Scientist: A lone methionine sits among alanines on a helical patch of sulfiredoxin from Cyanobacteriota. What does a minibinder need to fit there?

The target sequence is: MHEAVLPLAAIRRPLQRALDEAKLAALMASIAAEGQREPIDVLEVDGQFWGFNGCHRVTAHERLGLTSIRARVRRANRAVLRMHLR

The starting binder is: SLEEERQELIRIINMHIVVIRRVMKGRISVKALVMIIKALIKLLKKVKSKKAKKLVKKIEKILKKIEKKGKKASKKELQKLINALKEFRSYLEQ

Structure prediction before any mutation:
């Protein structure tokens, strides 16, 4: 497991989650002023990046017009990926 | 405590002043700023006083002009927003 700065476009995010607009606005302010505090978690499977958490952090980056995000990347296999997709 | 809540609001205001400065440098969009400041205004409205209400109305008026101008909002208008936030901060610091 390692930290990396990944392009947002390179991260597949198959799960939809409801967003809290107040939390999102506060996070946008924090990221804009101080930078990202917590990397999102990403699985690397067969050279592909998959994100299952950090929906507010990703959305905040997008709304701020940022194109990359800090991530903790863990190599995994398809069985692990399948469990997260469930 | 009331003193901890007051200090937290001051910290939050200081953070938003930094955000506005980054907008002035072209690093953050005006659209993003409007969203961020609208949320700040909701927080500032929790301060129960006539002085705070007047300061919030001043901030709202300035933000409305910035929102209407969008990308055309000038550094001068953004500085007015900073100055209004500093007035609220000064009120909290008295």
């Amino acid at each position: 497991m390692h930290e990396a700065v990944l392009p947002l476009a390179a991260i597949r995010r198959p799960l939809q989650r409801a967003l809290d607009e107040a939390k999102l606005a506060a996070l946008m302010a924090s990221i804009a002023a101080e930078g990202q505090r917590e990397p999102i978690d990403v699985l690397e499977v067969d050279g592909q990046f998959w994100g299952f958490n950090g929906c507010h952090r990703v959305t905040a980056h997008e709304r701020l017009g940022l194109t990359s995000i800090r991530a903790r990347v863990r190599r995994a296999n398809r069985a692990v990926l399948r469990m997260h997709l469930r | 405590s009331l003193e901890e809540e007051r200090q937290e609001l001051i910290r939050i205001i200081n953070m938003h002043i930094v955000v506005i400065r980054r907008v002035m440098k072209g690093r953050i969009s005006v659209k993003a700023l409007v969203m961020i400041i609208k949320a700040l205004i909701k927080l500032l409205k929790k301060v129960k006083s006539k002085k705070a209400k007047k300061l919030v109305k001043k901030i709202e008026k300035i933000l409305k002009k910035i929102e209407k101008k969008g990308k055309k909002a000038s550094k001068k208008e953004l500085q007015k927003l900073i100055n209004a936030l500093k007035e609220f901060r000064s009120y909290l610091e008295q």

Colleague: Every structure and outcome here comes from computational prediction, and none is measured. At the start, the binder's first helix lies across target A29, S30, A32 and A33, while its second reaches that methionine, M28, along with target A29, R63 and L64. Each mutant is built on the working design, the best so far, and compared with it.

Scientist: Binder R22, in the first helix, rests against target A32 and A33 and hydrogen-bonds to their backbone. What does R22A do?

Colleague: It is predicted to diminish binding sharply, and no reliable pose emerges. Alanine's side chain cannot donate hydrogen bonds, so the starting design probably loses an anchor.

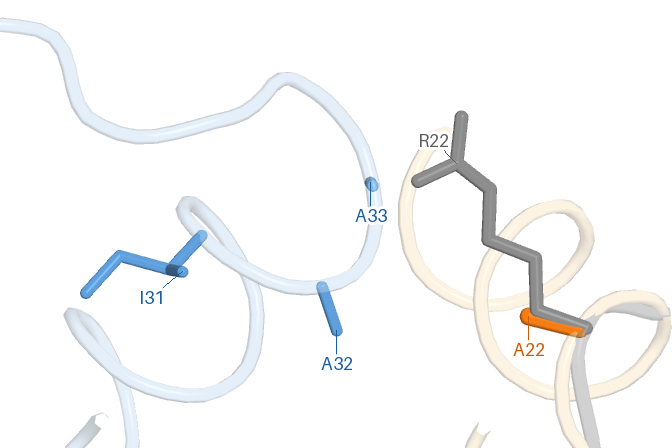
R22A overlaid on the earlier pose near target I31, A32 and A33, with the old side chain gray, the new one orange and target residues blue. Only one of the repeated predictions is pictured each time, with dashes for its possible hydrogen bonds; the text goes by what most predictions agree on, which may be fewer bonds.

Scientist: In the second helix, binder I36 sits against target M28 and A29. How about I36M?

Colleague: The modelled interaction gets weaker, and the binder's placement becomes uncertain. Methionine is also hydrophobic, so isoleucine's compact, branched shape may be what matters.

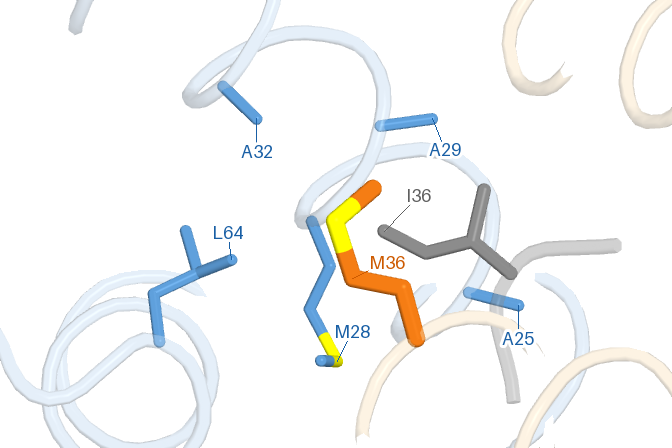
I36M beside target A25, M28, A29, A32 and L64.

Scientist: What if R22S puts a small polar residue where arginine bonds to target A32 and A33?

Colleague: That mutant is far less likely to bind, by the model. It has no dependable pose. Serine can hydrogen-bond, but presumably lacks the reach.

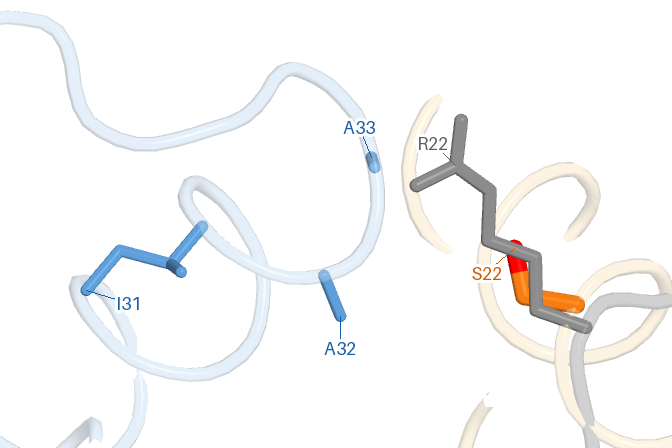
R22S near target I31, A32 and A33.

Scientist: Binder A39, in the second helix, just grazes target A25. What happens with A39D?

Colleague: It is predicted to be highly deleterious, leaving no clear docking arrangement. A carboxylate facing alanine would probably shed water without finding a compensating partner.

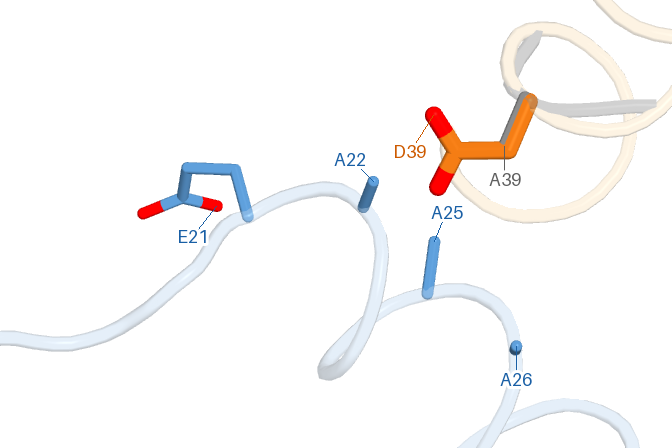
A39D overlaid on the earlier pose beside target E21, A22, A25 and A26.

Scientist: Binder V19, in the first helix, contacts target A29, A32 and A33. And V19I?

Colleague: The modelled interaction gets much weaker, and the binder cannot be placed with confidence. Isoleucine adds just one carbon, which suggests very little spare room over these alanines.

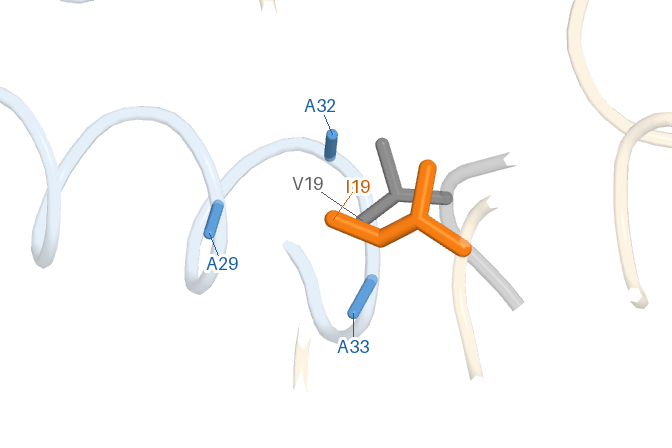
V19I facing target A29, A32 and A33.

Scientist: I36Y/A39L changes both the contact with target M28 and A29 and the light touch on target A25. How does it fare?

Colleague: The pair is predicted to be severely damaging. No trustworthy pose results. Two larger side chains may hold the helix off the surface, though neither can be blamed separately.

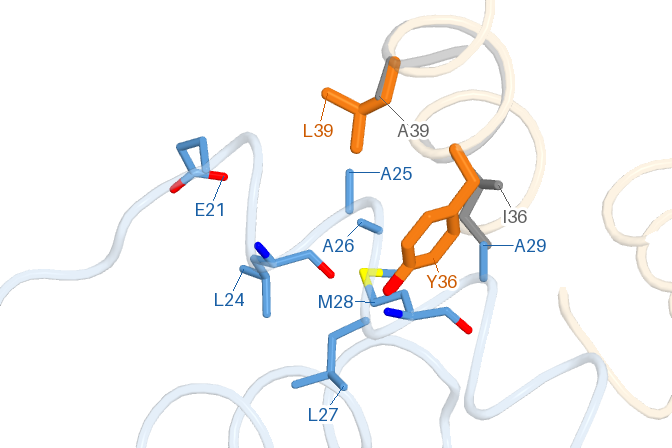
I36Y/A39L overlaid on the earlier pose near target A25, M28 and A29.

Scientist: Binder L43, farther along the second helix, has no lasting contact with the target. What about L43V?

Colleague: It is predicted to boost binding, and it enters the working design. The pose shifts, and V43 meets target E21 and A22. Binder I12 picks up target A22, binder M15 target A26, and binder H16 target A25. Meanwhile binder V18 leaves target A33, and binder V19 leaves target A32 and A33. The shorter side chain may let both helices settle toward the A22 end of the target's helix.

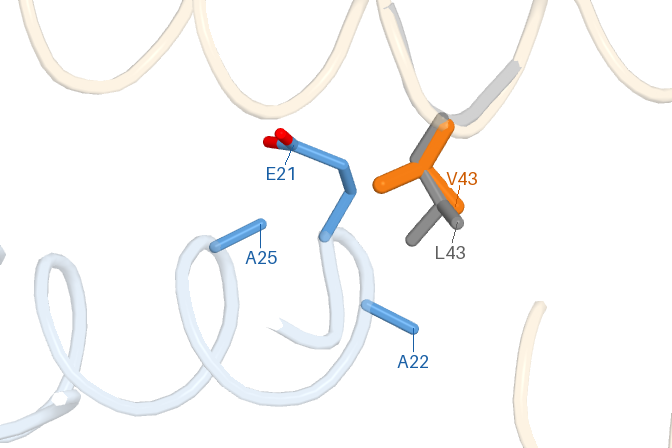
L43V near target E21, A22 and A25, with the old binder overlaid on the new pose.

Scientist: Binder M35, in the second helix, now only brushes target M28 and R63. What does M35P do?

Colleague: The modelled interaction gets stronger, so the working design now carries M35P/L43V. Proline brushes the same residues, so the contacts do not explain the gain. Since proline usually disrupts helices, this is no general recipe.

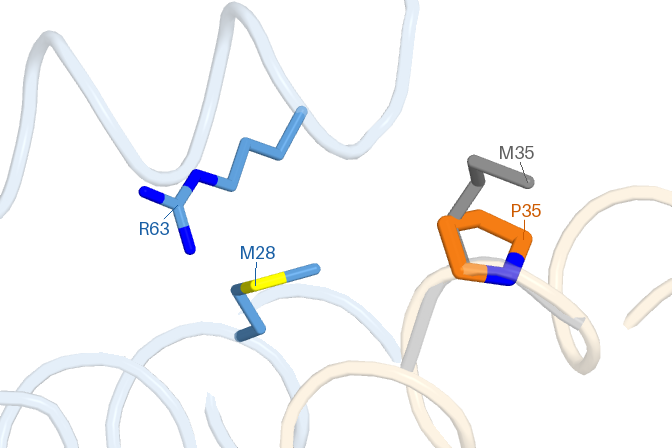
M35P beside target M28 and R63.

Scientist: Binder I28, in the loop between those helices, leans on target A32. How does I28K come out?

Colleague: It is predicted to be strongly deleterious. Lysine keeps that contact and even adds a hydrogen bond to the backbone of target A32. Perhaps partly stripping water from its charge costs more than the bond returns.

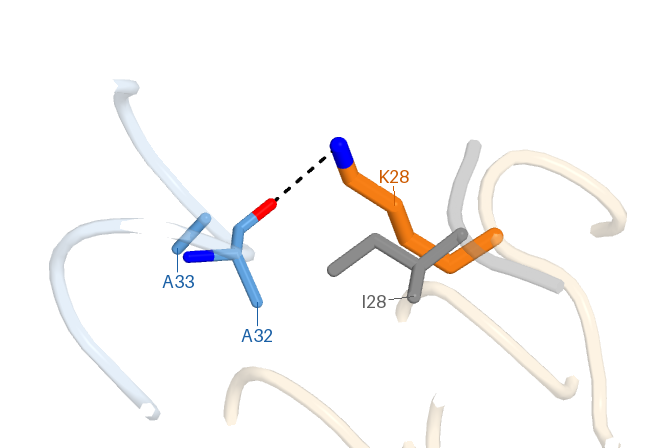
I28K near target A32 and A33.

Scientist: Binder H16, in the first helix, touches target A25 and A29, while the binder's own A32, in the second, has no consistent partner. What about H16I/A32V?

Colleague: Together they are predicted to be beneficial, and both join the working design. I16 only skims target A29, and V32 lightly touches target A32 and L64. A more hydrophobic face may suit this patch, but such faint contacts explain little, and the credit cannot be divided.

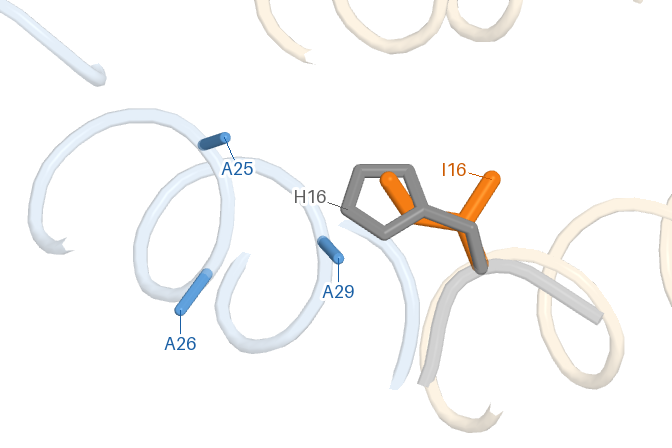
H16I facing target A25, A26 and A29.

Scientist: Binder R22 now hydrogen-bonds to the backbone of target A33 alone. What does R22A do in this setting?

Colleague: It is predicted to be roughly neutral, and the working design keeps arginine. The alanine makes no persistent contact. The intervening mutations seem to have shifted the load elsewhere, so a residue's importance can depend on the design around it.

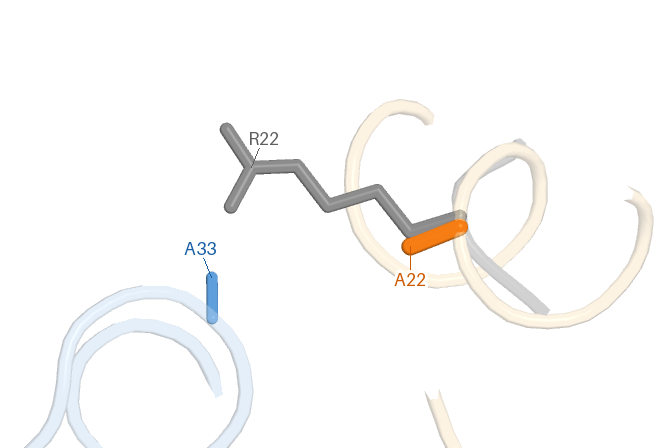
R22A beside target A33.

Scientist: Binder V19 now rests on target A29, and binder I36 on target M28, A29 and L64. And V19W/I36W?

Colleague: By the model, this mutant is much less likely to bind. It finds no convincing pose. Two tryptophans probably overcrowd the area around target A29, although either alone might be responsible.

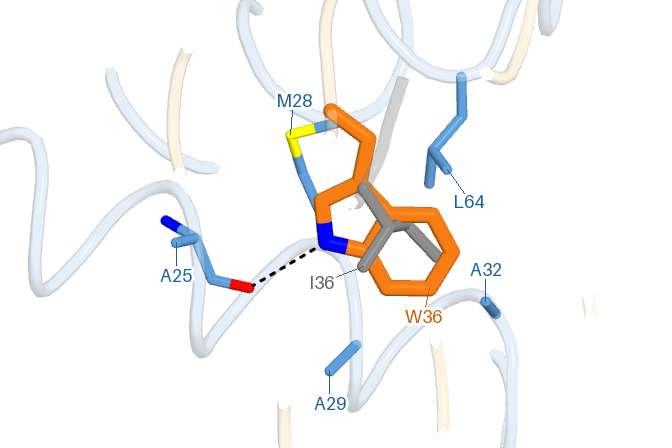
I36W among target A25, M28, A29, A32 and L64.

Scientist: In the loop, binder I28 now makes only glancing contact with target A32 and A33. What happens with I28R?

Colleague: It is predicted to diminish binding. Arginine hydrogen-bonds to the backbone of both residues. Binder I12 gains target A26 and binder V19 regains target A32 and A33, but binder I36 loses target A29. As with lysine, the new bonds may not repay the cost of bringing a charge against this nonpolar edge.

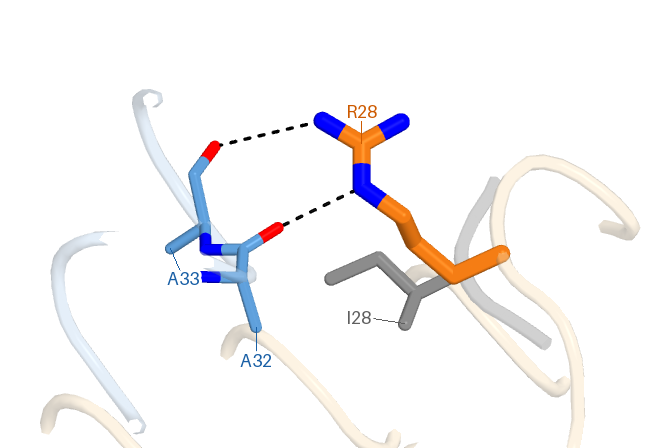
I28R next to target A32 and A33.

Scientist: Binder I12, in the first helix, sits against target A22. How about I12F?

Colleague: The modelled interaction gets far weaker, with no well-defined pose. An alanine on a helix surface probably offers no hollow for a rigid ring.

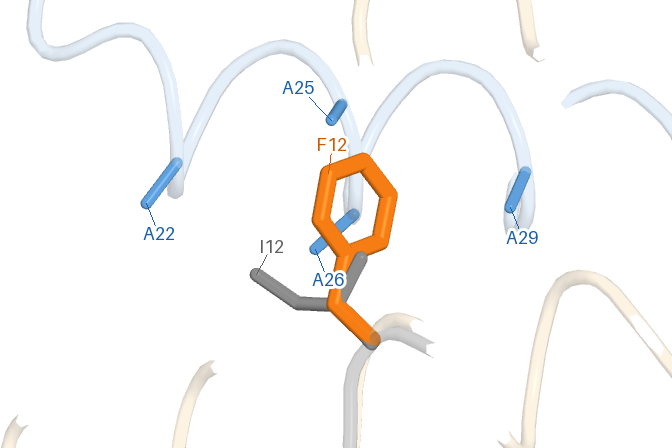
I12F overlaid on the earlier pose near target A22, A25, A26 and A29.

Scientist: Binder V43 contacts target E21 and A22. What does V43F give?

Colleague: It is predicted to be very damaging, and the binder's position is left unresolved. With valine favored over both leucine and phenylalanine, this spot appears to need a short side chain.

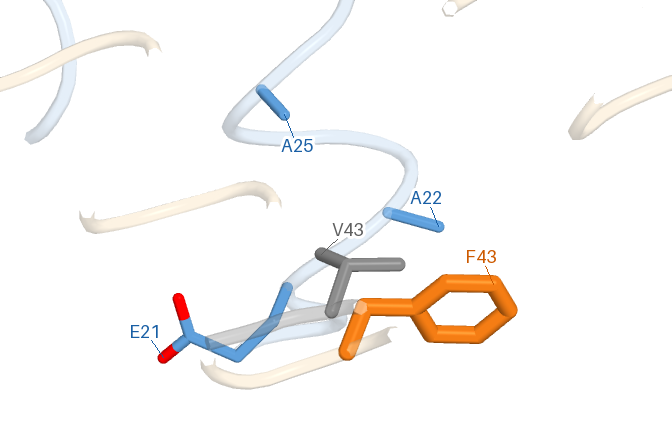
V43F facing target E21, A22 and A25.

Scientist: Binder P35 now presses against target R63, and binder K42, on the same helix, holds a like charge near that arginine. What about P35A/K42G?

Colleague: That mutant is less likely to bind, by the model. A35 grazes target M28 and R63, and G42 has no stable contact. Binder I12 gains target A26, and binder I28 settles onto target A32. Losing proline's packing, or loosening the helix with glycine, could outweigh any relief from repulsion, but the two mutations cannot be separated here.

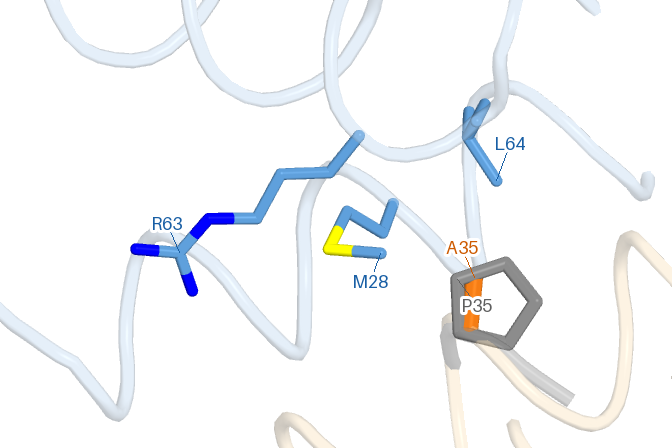
P35A near target M28, R63 and L64.

Scientist: Where binder I12 meets target A22, what does I12Y do?

Colleague: It is predicted to diminish binding greatly. The pose shifts, and tyrosine only just reaches target A26. Binder V18 and V19 recover their starting contacts, while binder M15 loses target A26, binder I36 loses target L64, and binder A39 loses target A25. Taken with phenylalanine, this suggests that a ring here pushes the binder out of its seat.

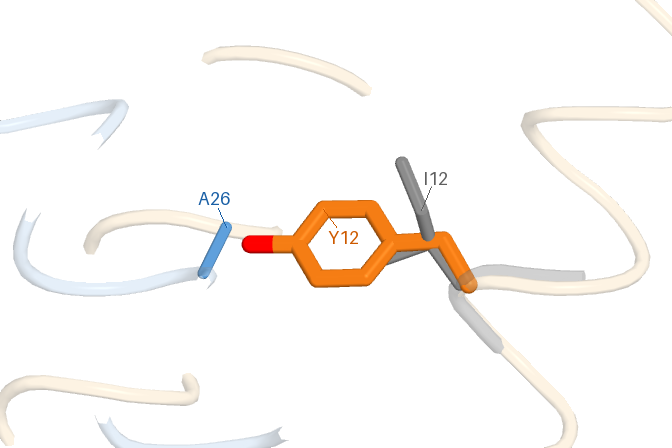
I12Y near target A26, with the old binder overlaid on the new pose.

Scientist: Binder I36 lies against target M28, A29 and L64. How does I36K fare?

Colleague: It is predicted to be highly deleterious, and no credible pose remains. Lysine would probably bury a charge among nonpolar side chains that cannot balance it.

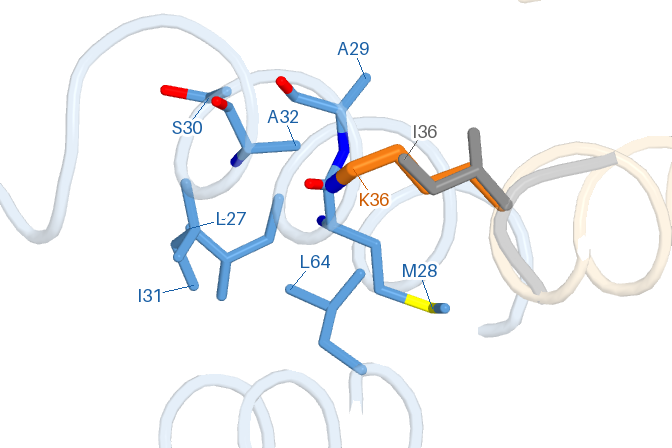
I36K overlaid on the earlier pose near target M28, A29, A32 and L64.

Scientist: And I36M on this working design, where isoleucine has those same partners?

Colleague: The modelled interaction gets much weaker. Methionine keeps target M28 and A29 but misses L64. Binder I12 gains target A26, binder V19 target A33, and binder V32 target L64, yet binder M15 loses target A29 and S30. Methionine falls short in both settings, so isoleucine's shape probably helps keep the two helices seated.

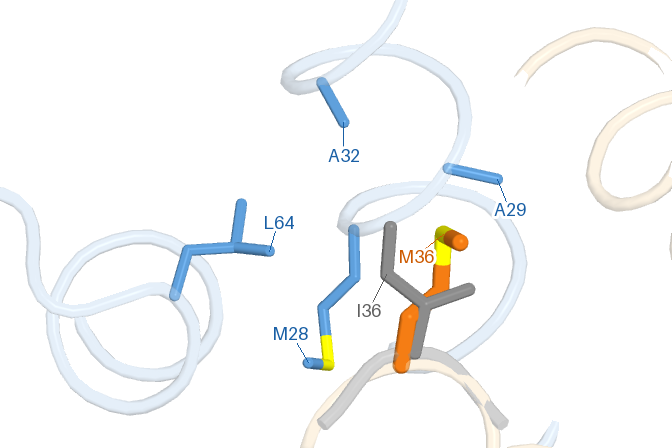
I36M among target M28, A29, A32 and L64.

Scientist: Which design is best overall?

Colleague: The one carrying H16I/A32V/M35P/L43V. By the model, it is far more likely to bind than the starting design, and its interface is predicted with confidence.

Its sequence is: SLEEERQELIRIINMIIVVIRRVMKGRISVKVLVPIIKALIKVLKKVKSKKAKKLVKKIEKILKKIEKKGKKASKKELQKLINALKEFRSYLEQ

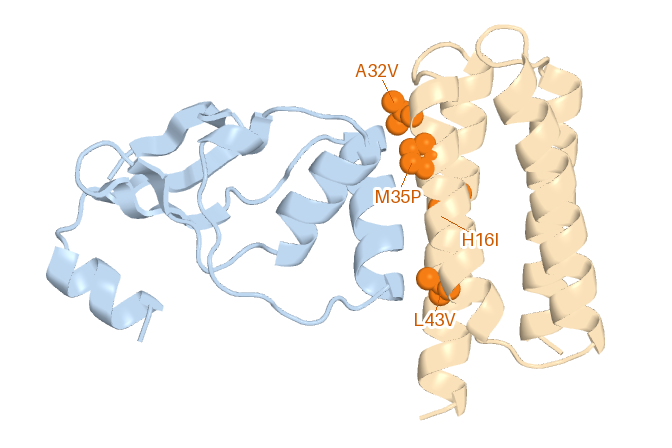
The whole final complex, with the target pale blue, the binder pale orange and side chains that differ from the start as orange spheres.

Scientist: So what does this target want from a binder?

Colleague: The predictions favor a close-fitting, nonpolar face on two helices. On the second, binder I36 spans target M28, A29 and L64, and isoleucine is preferred to every replacement tried. Compact residues flank it: binder P35 against target R63, binder A39 against target A25 and M28, and binder V43 against target E21 and A22.

On the first helix, binder I12 covers target A22, binder M15 covers target A26, A29 and S30, and binder V19 covers target A29, although M15 is never varied. Binder R22 bonds to the backbone of target A33, and appears crucial at the start but dispensable later. Binder I16 and V32 are favored as a pair.

The predictions argue against aromatic rings at binder positions 12 and 43, extra bulk at 19, methionine at 36, and the charges tried at 28, 36 and 39, even when a hydrogen bond comes with them. On this alanine-rich surface, they favor modest hydrophobic side chains that let the helices lie close.